# A helical minibinder for a BlaI/MecI/CopY family regulator

The target is a bacterial transcriptional regulator of the BlaI/MecI/CopY family. The site lies along its C-terminal helices and connecting loops, where hydrophobic side chains are interspersed with charged ones.

Target sequence: MKKLSEREEEIMSVLWNHDGPLFIREIIDRLVKEGEPRPNFSTIATFVRGLESKGWLAHEYIGNCNRYYPIRELADYQSQSLKSLVNRFFGGSFLNLVSTLVGNEKISKDEMNKLFDEIERQRKENES

The 77-residue starting binder: PSAFLRLLVEISLTLLEYYKKPIDDDGDGGGDDAAADRAQAEEALRAAMVLARYLLRNLPPEDAAEHERQMRRILFP

This is the structural model for those sequences.
């Protein structure tokens, strides 16, 4: 698993938040925030091609131009990034992360066991 | 809601998505790696629920209701 640069994340965010493939020009249009300078086309194209070579994007031909779409899900990237953060800085403990953020919130072992049982019961019913 | 509360909402939902993610794609290792990944996934659910209790007490009522709906969609699709 490879981390994305800040610009790569911005490009992927554009594509994850749009329903359907985009031309590079359309990706650039969505990267530009009001009052900010427009990114250079060749620079964004290089990032897009890099993302494709890393397996984050694919393209299709439409009107002699490439349109790009994500082939990995946002949820997967978020989960991997959170796991990496927790492993590097919180000893692999999501509870340590949360305790740092909110302090004294607790949930009892009995409450958790009941929740796990209900989740598992619902999952089995939905799979049947 | 404050910027901090919005961040906590995102973390809570991400932890739930991490919990729901299939274990078989995380590693190329043996059974010890799979067991560790499952234990970490279950801890993610616990962490998400700790955050959820905090969020349901501290978010405005409309935002708290929306957060609960989002959690339910992830846990009980």
């Amino acid at each position: 698993m490879k981390k994305l640069s800040e610009r790569e994340e911005e490009i992927m965010s554009v594509l994850w938040n749009h329903d359907g493939p985009l031309f590079i020009r359309e990706i650039i249009d969505r990267l530009v925030k009001e009052g900010e300078p427009r990114p250079n086309f060749s620079t964004i194209a290089t990032f897009v091609r890099g993302l494709e070579s890393k397996g984050w994007l694919a393209h299709e031909y439409i009107g002699n131009c490439n349109r790009y779409y994500p082939i990995r899900e946002l949820a997967d990237y978020q989960s991997q990034s959170l796991k990496s953060l927790v492993n590097r800085f919180f000893g692999g403990s999501f509870l340590n992360l949360v305790s740092t953020l909110v302090g004294n919130e607790k949930i009892s072992k009995d409450e958790m066991n009941k929740l796990f049982d209900e989740i598992e019961r619902q999952r089995k019913e939905n799979e049947s | 809601p404050s910027a901090f509360l919005r961040l906590l909402v995102e973390i809570s939902l991400t932890l739930l998505e991490y919990y729901k993610k299939p274990i078989d794609d995380d590693g190329d290792g043996g059974g010890d790696d799979a067991a560790a990944d499952r234990a970490q996934a279950e801890e993610a659910l616990r962490a998400a629920m700790v955050l959820a209790r905090y969020l349901l007490r501290n978010l405005p009522p409309e935002d708290a209701a929306e957060h609960e709906r989002q959690m339910r969609r992830i846990l009980f699709p």

All structures and binding effects here are predictions, and experiments might show otherwise. Each step mutates the parent sequence, meaning the best binder so far, and is compared with it.

## The central helices and the Phe94 region

Step 1 combines I11Q and R46W, and computed binding goes down. Binder Ile11 only grazes target Leu101, while Arg46 lies against target Leu95 and Met112. The variant cannot be placed reliably, so either the new polar group or the bulky indole could be responsible.

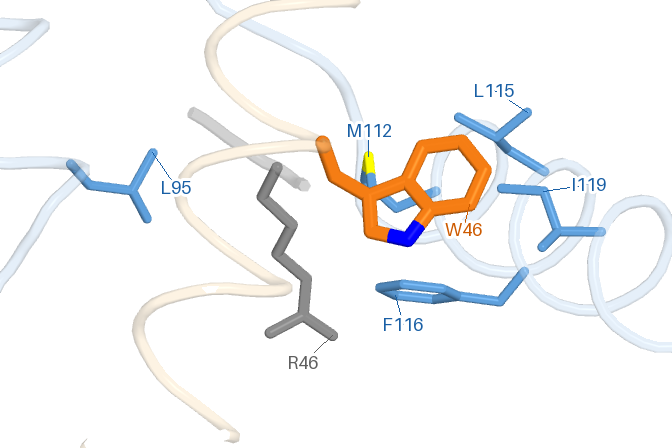
R46W overlaid on the parent pose near target Leu95 and Met112, with the old side chain gray, the new one orange and target residues blue. Dashes in these pictures mark polar contacts in a single prediction; some don't hold up in repeat predictions, and the text doesn't count them.

In step 2, Q40I with L45I is expected to reduce affinity. Binder Gln40 rests on target Phe94, and Leu45 on target Met112, Leu115 and Phe116. Isoleucine branches near the backbone and may fit poorly, but no dependable pose shows this.

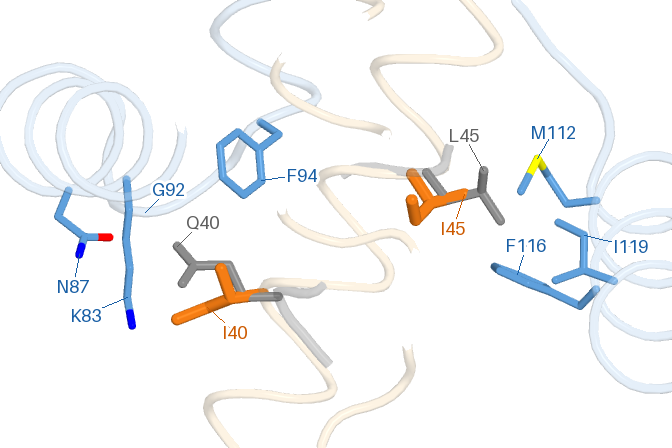
L45I and Q40I on the parent pose, with target Phe94, Met112 and Phe116.

With E43R in step 3, predicted affinity decreases. Binder Glu43 hydrogen-bonds to target Ser93 and the Phe94 backbone, and touches Leu95. Arginine cannot replace a carboxylate as a hydrogen-bond acceptor, which may be why the binder's placement becomes uncertain.

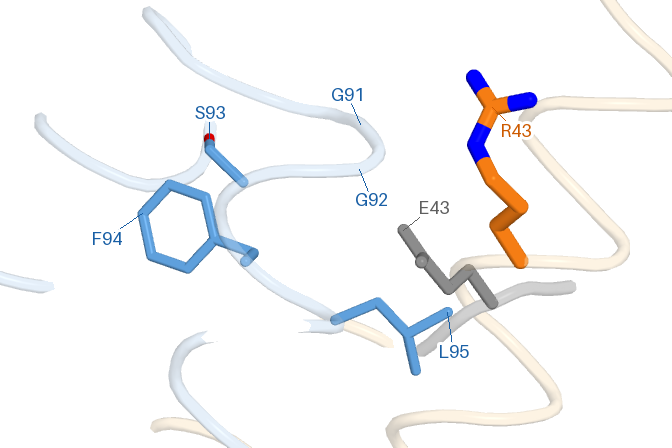
E43R beside target Ser93, Phe94 and Leu95.

Step 4, Y18Q, leaves computed binding about the same. The binder's tyrosine touches target Ser79, Lys83 and Phe94, whereas glutamine keeps only Lys83. The ring apparently contributes little overall, and the parent sequence stands.

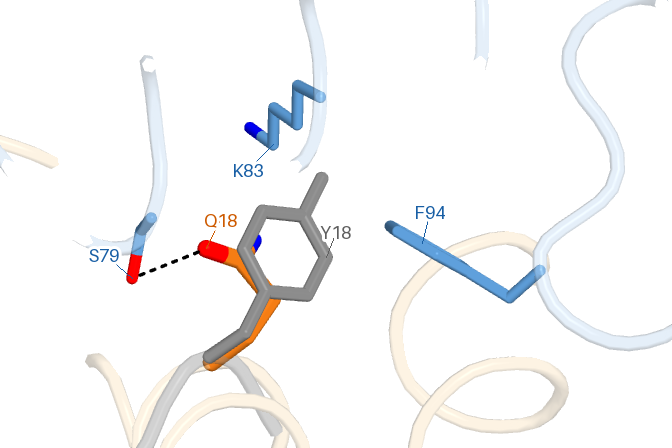
Y18Q with target Ser79, Lys83 and Phe94.

Step 5 pairs E43L with Y54S, and the modelled interaction gets weaker, with no clear binding mode. Leucine cannot make the hydrogen bonds of binder Glu43, and serine is probably too short to replace Tyr54 against target Val102 and Glu105. Either loss could matter.

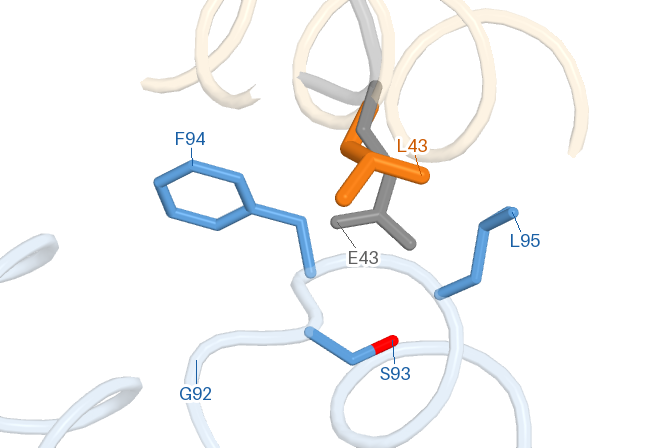
E43L superimposed on the parent pose near target Ser93 and Phe94.

## Helix 2 and its neighbours across the site

V50L, in step 6, decreases predicted affinity. Binder Val50 sits among target Val98, Glu105, Lys106 and Ile107. Leucine is also hydrophobic but yields no settled pose, suggesting limited room here.

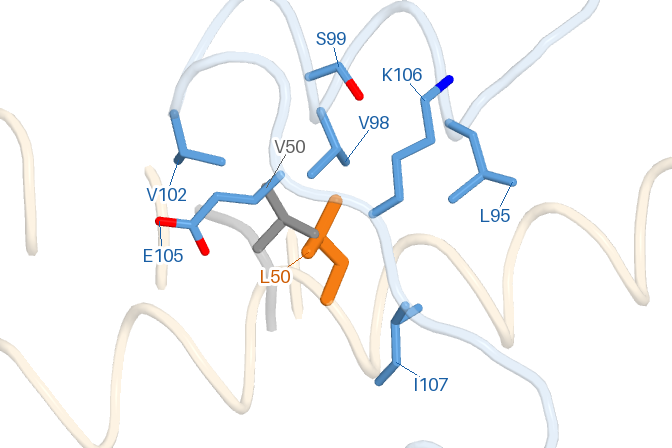
V50L among target Val98, Glu105, Lys106 and Ile107.

Step 7 brings Q40Y and M49V, and computed binding falls. In the parent sequence, Gln40 meets target Phe94, and Met49 reaches target Ile107, Met112 and Leu115. Tyrosine might crowd its neighbours or valine leave a gap, but the complex is too uncertain to tell.

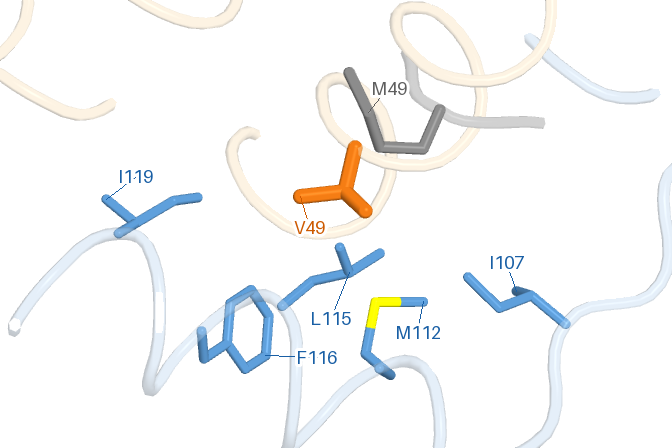
M49V facing target Ile107, Met112 and Leu115.

With V50Y in step 8, the modelled interaction weakens. No reliable arrangement emerges, plausibly because the ring overfills the space valine occupies between target Val98 and the Glu105 to Ile107 loop.

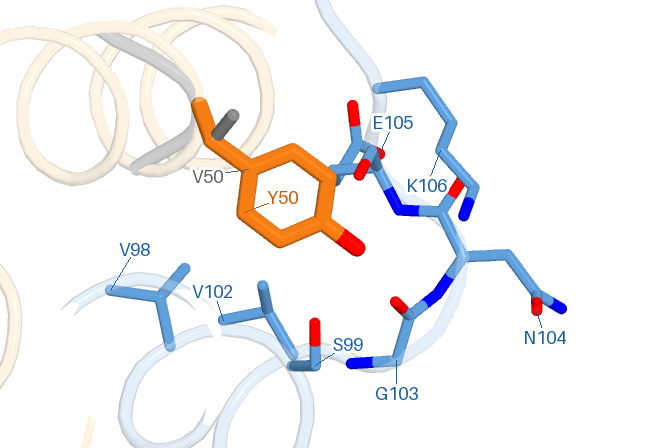
V50Y laid onto the parent pose near target Val98, Val102 and Glu105.

Step 9 combines D37T with E43R and is expected to reduce affinity. Binder Asp37 only brushes target Lys83. The pose is again unresolved, and since E43R was unfavorable alone, losing the hydrogen bonds to target Ser93 and Phe94 may be explanation enough.

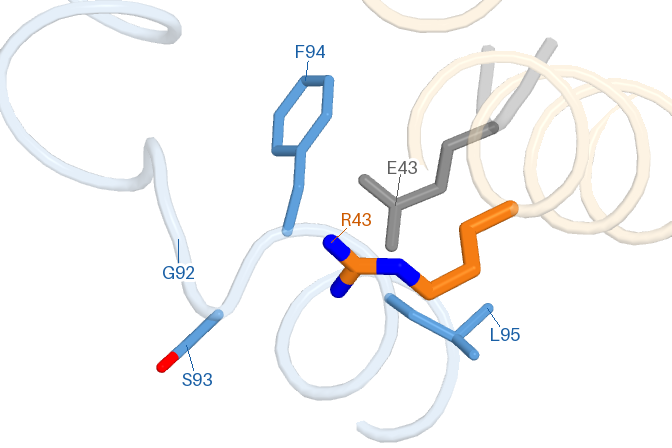
E43R with target Gly92, Ser93, Phe94 and Leu95.

For E42R and Y54E, step 10, predicted affinity decreases. Binder Glu42 lies on target Phe116, and Tyr54 on target Val102 and Glu105. The new glutamate may repel Glu105, but the placement is doubtful and the charge reversal at binder position 42 could also contribute.

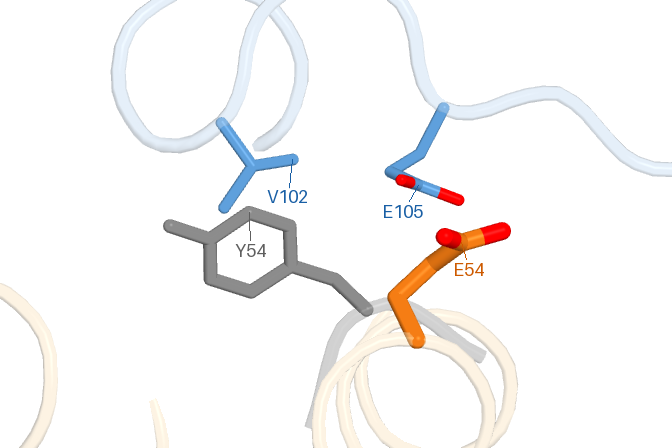
Y54E on the parent pose beside target Val102 and Glu105.

Step 11, Q40L with R53K, leaves predicted affinity essentially unchanged. Binder Leu40 keeps target Phe94 and adds Lys83. Binder Lys53 preserves arginine's salt bridge to target Glu111, touches Glu105 and Ile107, and hydrogen-bonds to the Lys106 backbone. Elsewhere, binder Arg46 gains target Ile107 while Ala47 loses target Leu95. The conserved charge may explain the tolerance, and neither mutation is kept.

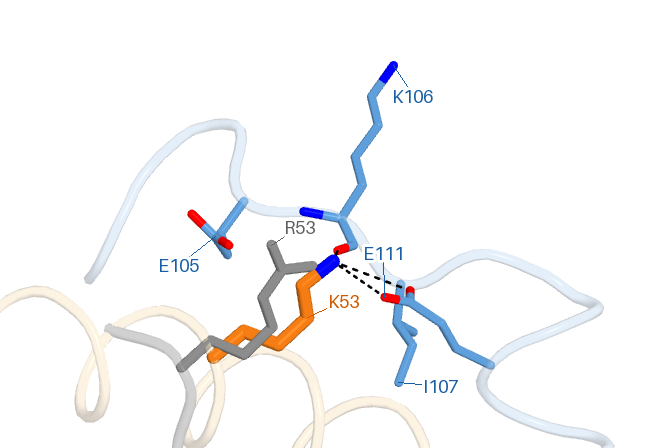
R53K with target Glu105, Lys106, Ile107 and Glu111.

In step 12, V50K sends computed binding down. The parent's snug contact with target Val98 and Ile107 gives way to an ill-defined complex. Burying a charge may be costly, though greater size is what lysine shares with leucine and tyrosine.

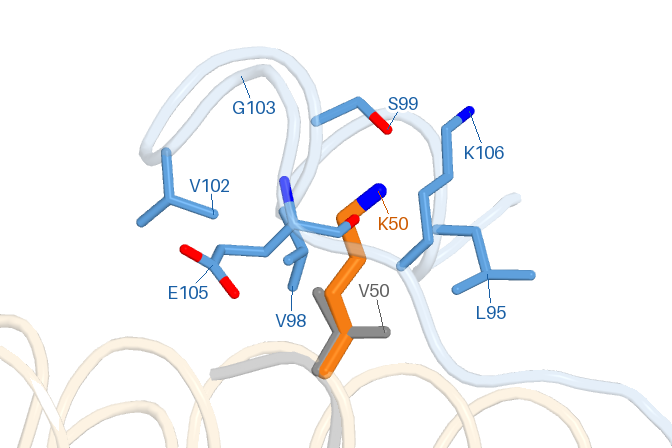
V50K overlaid on the parent pose near target Val98, Glu105 and Lys106.

## Helix 1 and the surface around target Leu82

Step 13 introduces T14F and A44W, and the modelled interaction gets weaker. Binder Thr14 lies against target Gln78 and Leu82, and Ala44 against target Phe94. Either large ring could hold the surfaces apart, although there is no trustworthy pose to check.

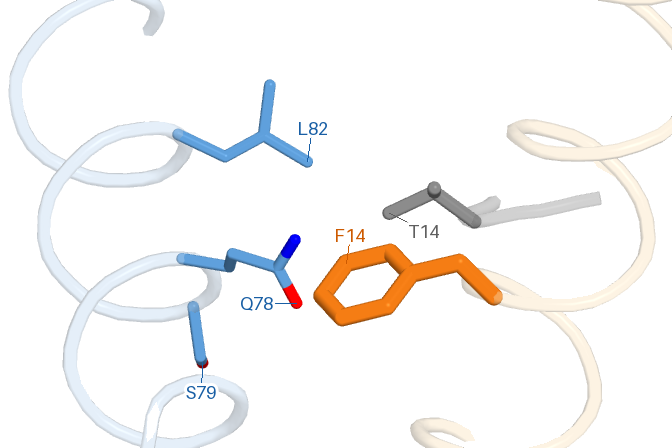
T14F near target Gln78, Ser79 and Leu82.

With E17R in step 14, predicted affinity increases. Binder Glu17 rests on target Ala75, whereas arginine only skims Ala75, Gln78 and Ser79. These contacts do not explain the gain, which might reflect longer-range electrostatics. E17R enters the parent sequence.

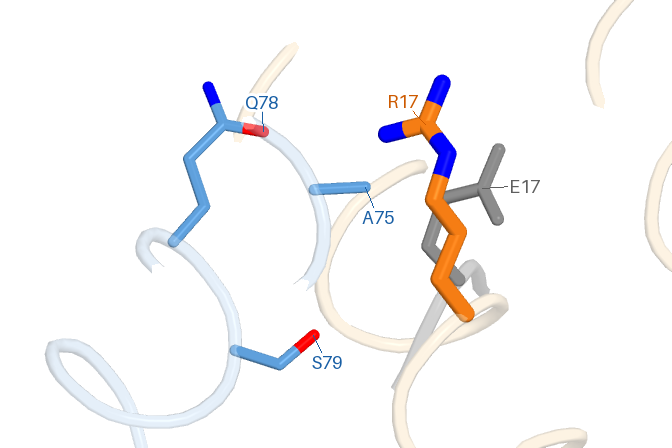
E17R near target Ala75, Gln78 and Ser79.

Step 15 adds L15M and Y18I, and computed binding goes up. Both positions keep target Phe94, while Met15 trades target Leu82 for Val98, and Ile18 trades target Lys83 for Ser79 and Leu82. Binder Ile23 and Asp25 pick up target Gln80 and Met1 respectively, and binder Ala47 loses target Val98. The pair may share this hydrophobic surface more effectively, though neither can be credited alone. Both are carried forward.

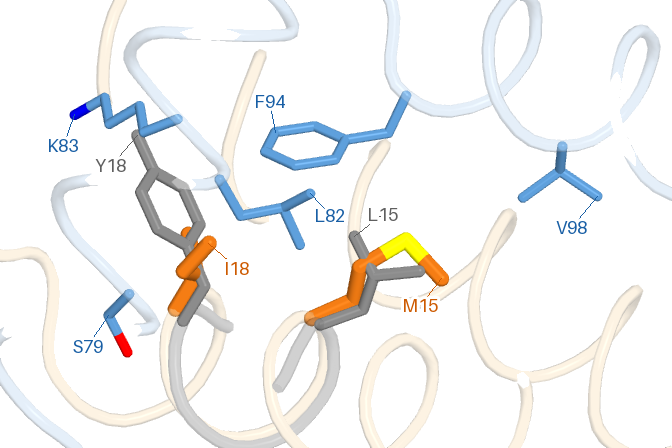
Y18I and L15M with target Ser79, Leu82, Phe94 and Val98.

## The target's last helix and the Val98 to Val102 patch

In step 16, L45F with L56R is expected to enhance affinity. Binder Phe45 keeps target Met112 and Phe116 but gives up Leu115. Binder Leu56 has no steady partner, whereas Arg56 forms a salt bridge with target Glu118. On binder helix 3, Met71 and Arg72 now reach target Ile119, and Arg72 also meets target Arg123. Binder Asp25, Tyr54 and Phe76 lose target Met1, Glu105 and Ile119 respectively. Aromatic packing, the charge pair or the helix 3 contacts could each help, and both mutations are kept.

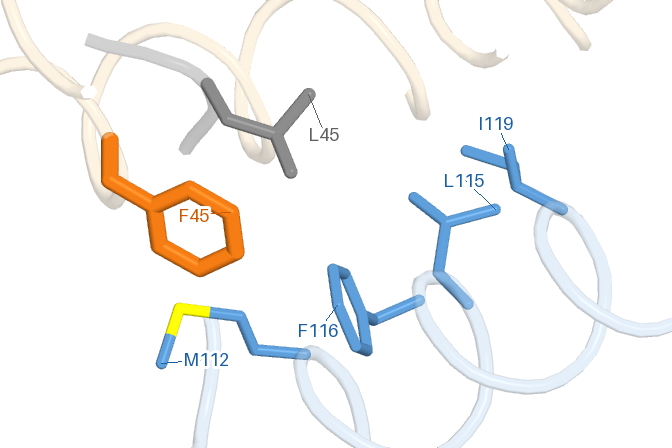
L45F with target Met112, Leu115, Phe116 and Ile119.

Step 17 applies V50Y to this parent sequence, and predicted affinity decreases. Valine touches target Val98, Glu105 and Ile107, but tyrosine retains only Val98. Binder Phe45 and Met49 both lose target Met112, and Arg53 loses its salt bridge to target Glu105, as though the ring pries this region open.

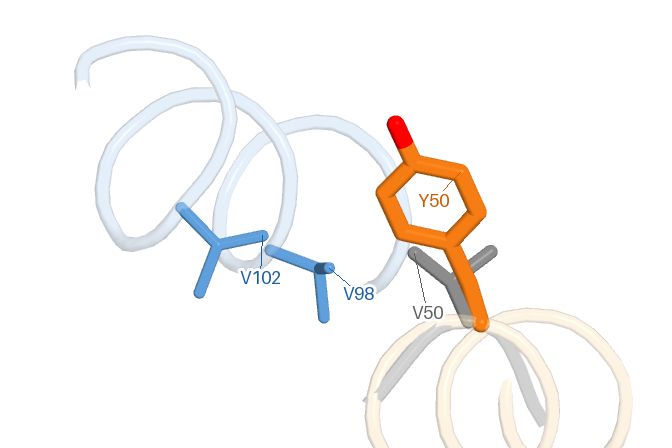
V50Y near target Val98 and Val102, with the old binder laid onto the new pose.

F4K, in step 18, leaves the modelled interaction about as strong as before. Binder Phe4 leans on target Leu101, while lysine hydrogen-bonds to that residue's backbone. One contact may offset the other, and the mutation is not retained.

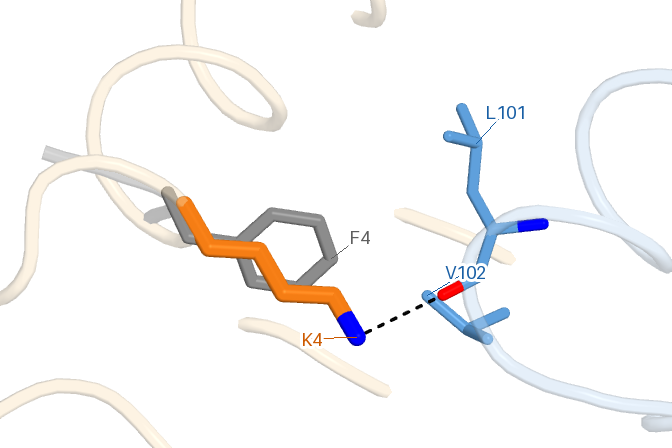
F4K beside target Leu101 and Val102.

## The whole interface

The best design carries L15M, E17R, Y18I, L45F and L56R. Its predicted binding is far better than the starting binder's, and its interface is modelled with confidence.

Final sequence: PSAFLRLLVEISLTMLRIYKKPIDDDGDGGGDDAAADRAQAEEAFRAAMVLARYLRRNLPPEDAAEHERQMRRILFP

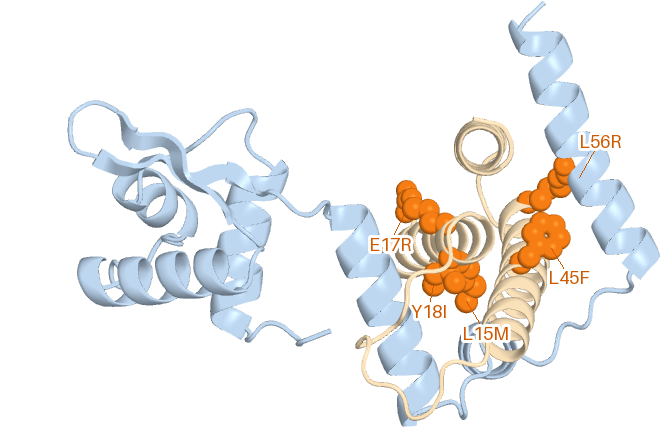
The final complex, with the target pale blue, the binder pale orange and side chains that differ from the start as orange spheres.

The predictions favor a hydrophobic binder face, with Met15 and Ile18 covering target Leu82, Phe94 and Val98, and Phe45 and Met49 covering target Met112, Leu115 and Phe116. Binder position 50 does best with compact valine, and position 43 with glutamate accepting hydrogen bonds from target Ser93 and the Phe94 backbone. Alongside, positive binder residues 53, 56 and 57 pair with target Glu105, Glu111 and Glu118. Arginine is also preferred to glutamate at binder position 17, while position 4 accepts phenylalanine or lysine.

The clearest things to avoid in the binder are larger side chains at 50 and arginine at 43. The predictions also disfavor large rings at 14, 44 and 46, and replacing Met49 or Tyr54 with shorter residues, but that evidence comes only from paired mutations.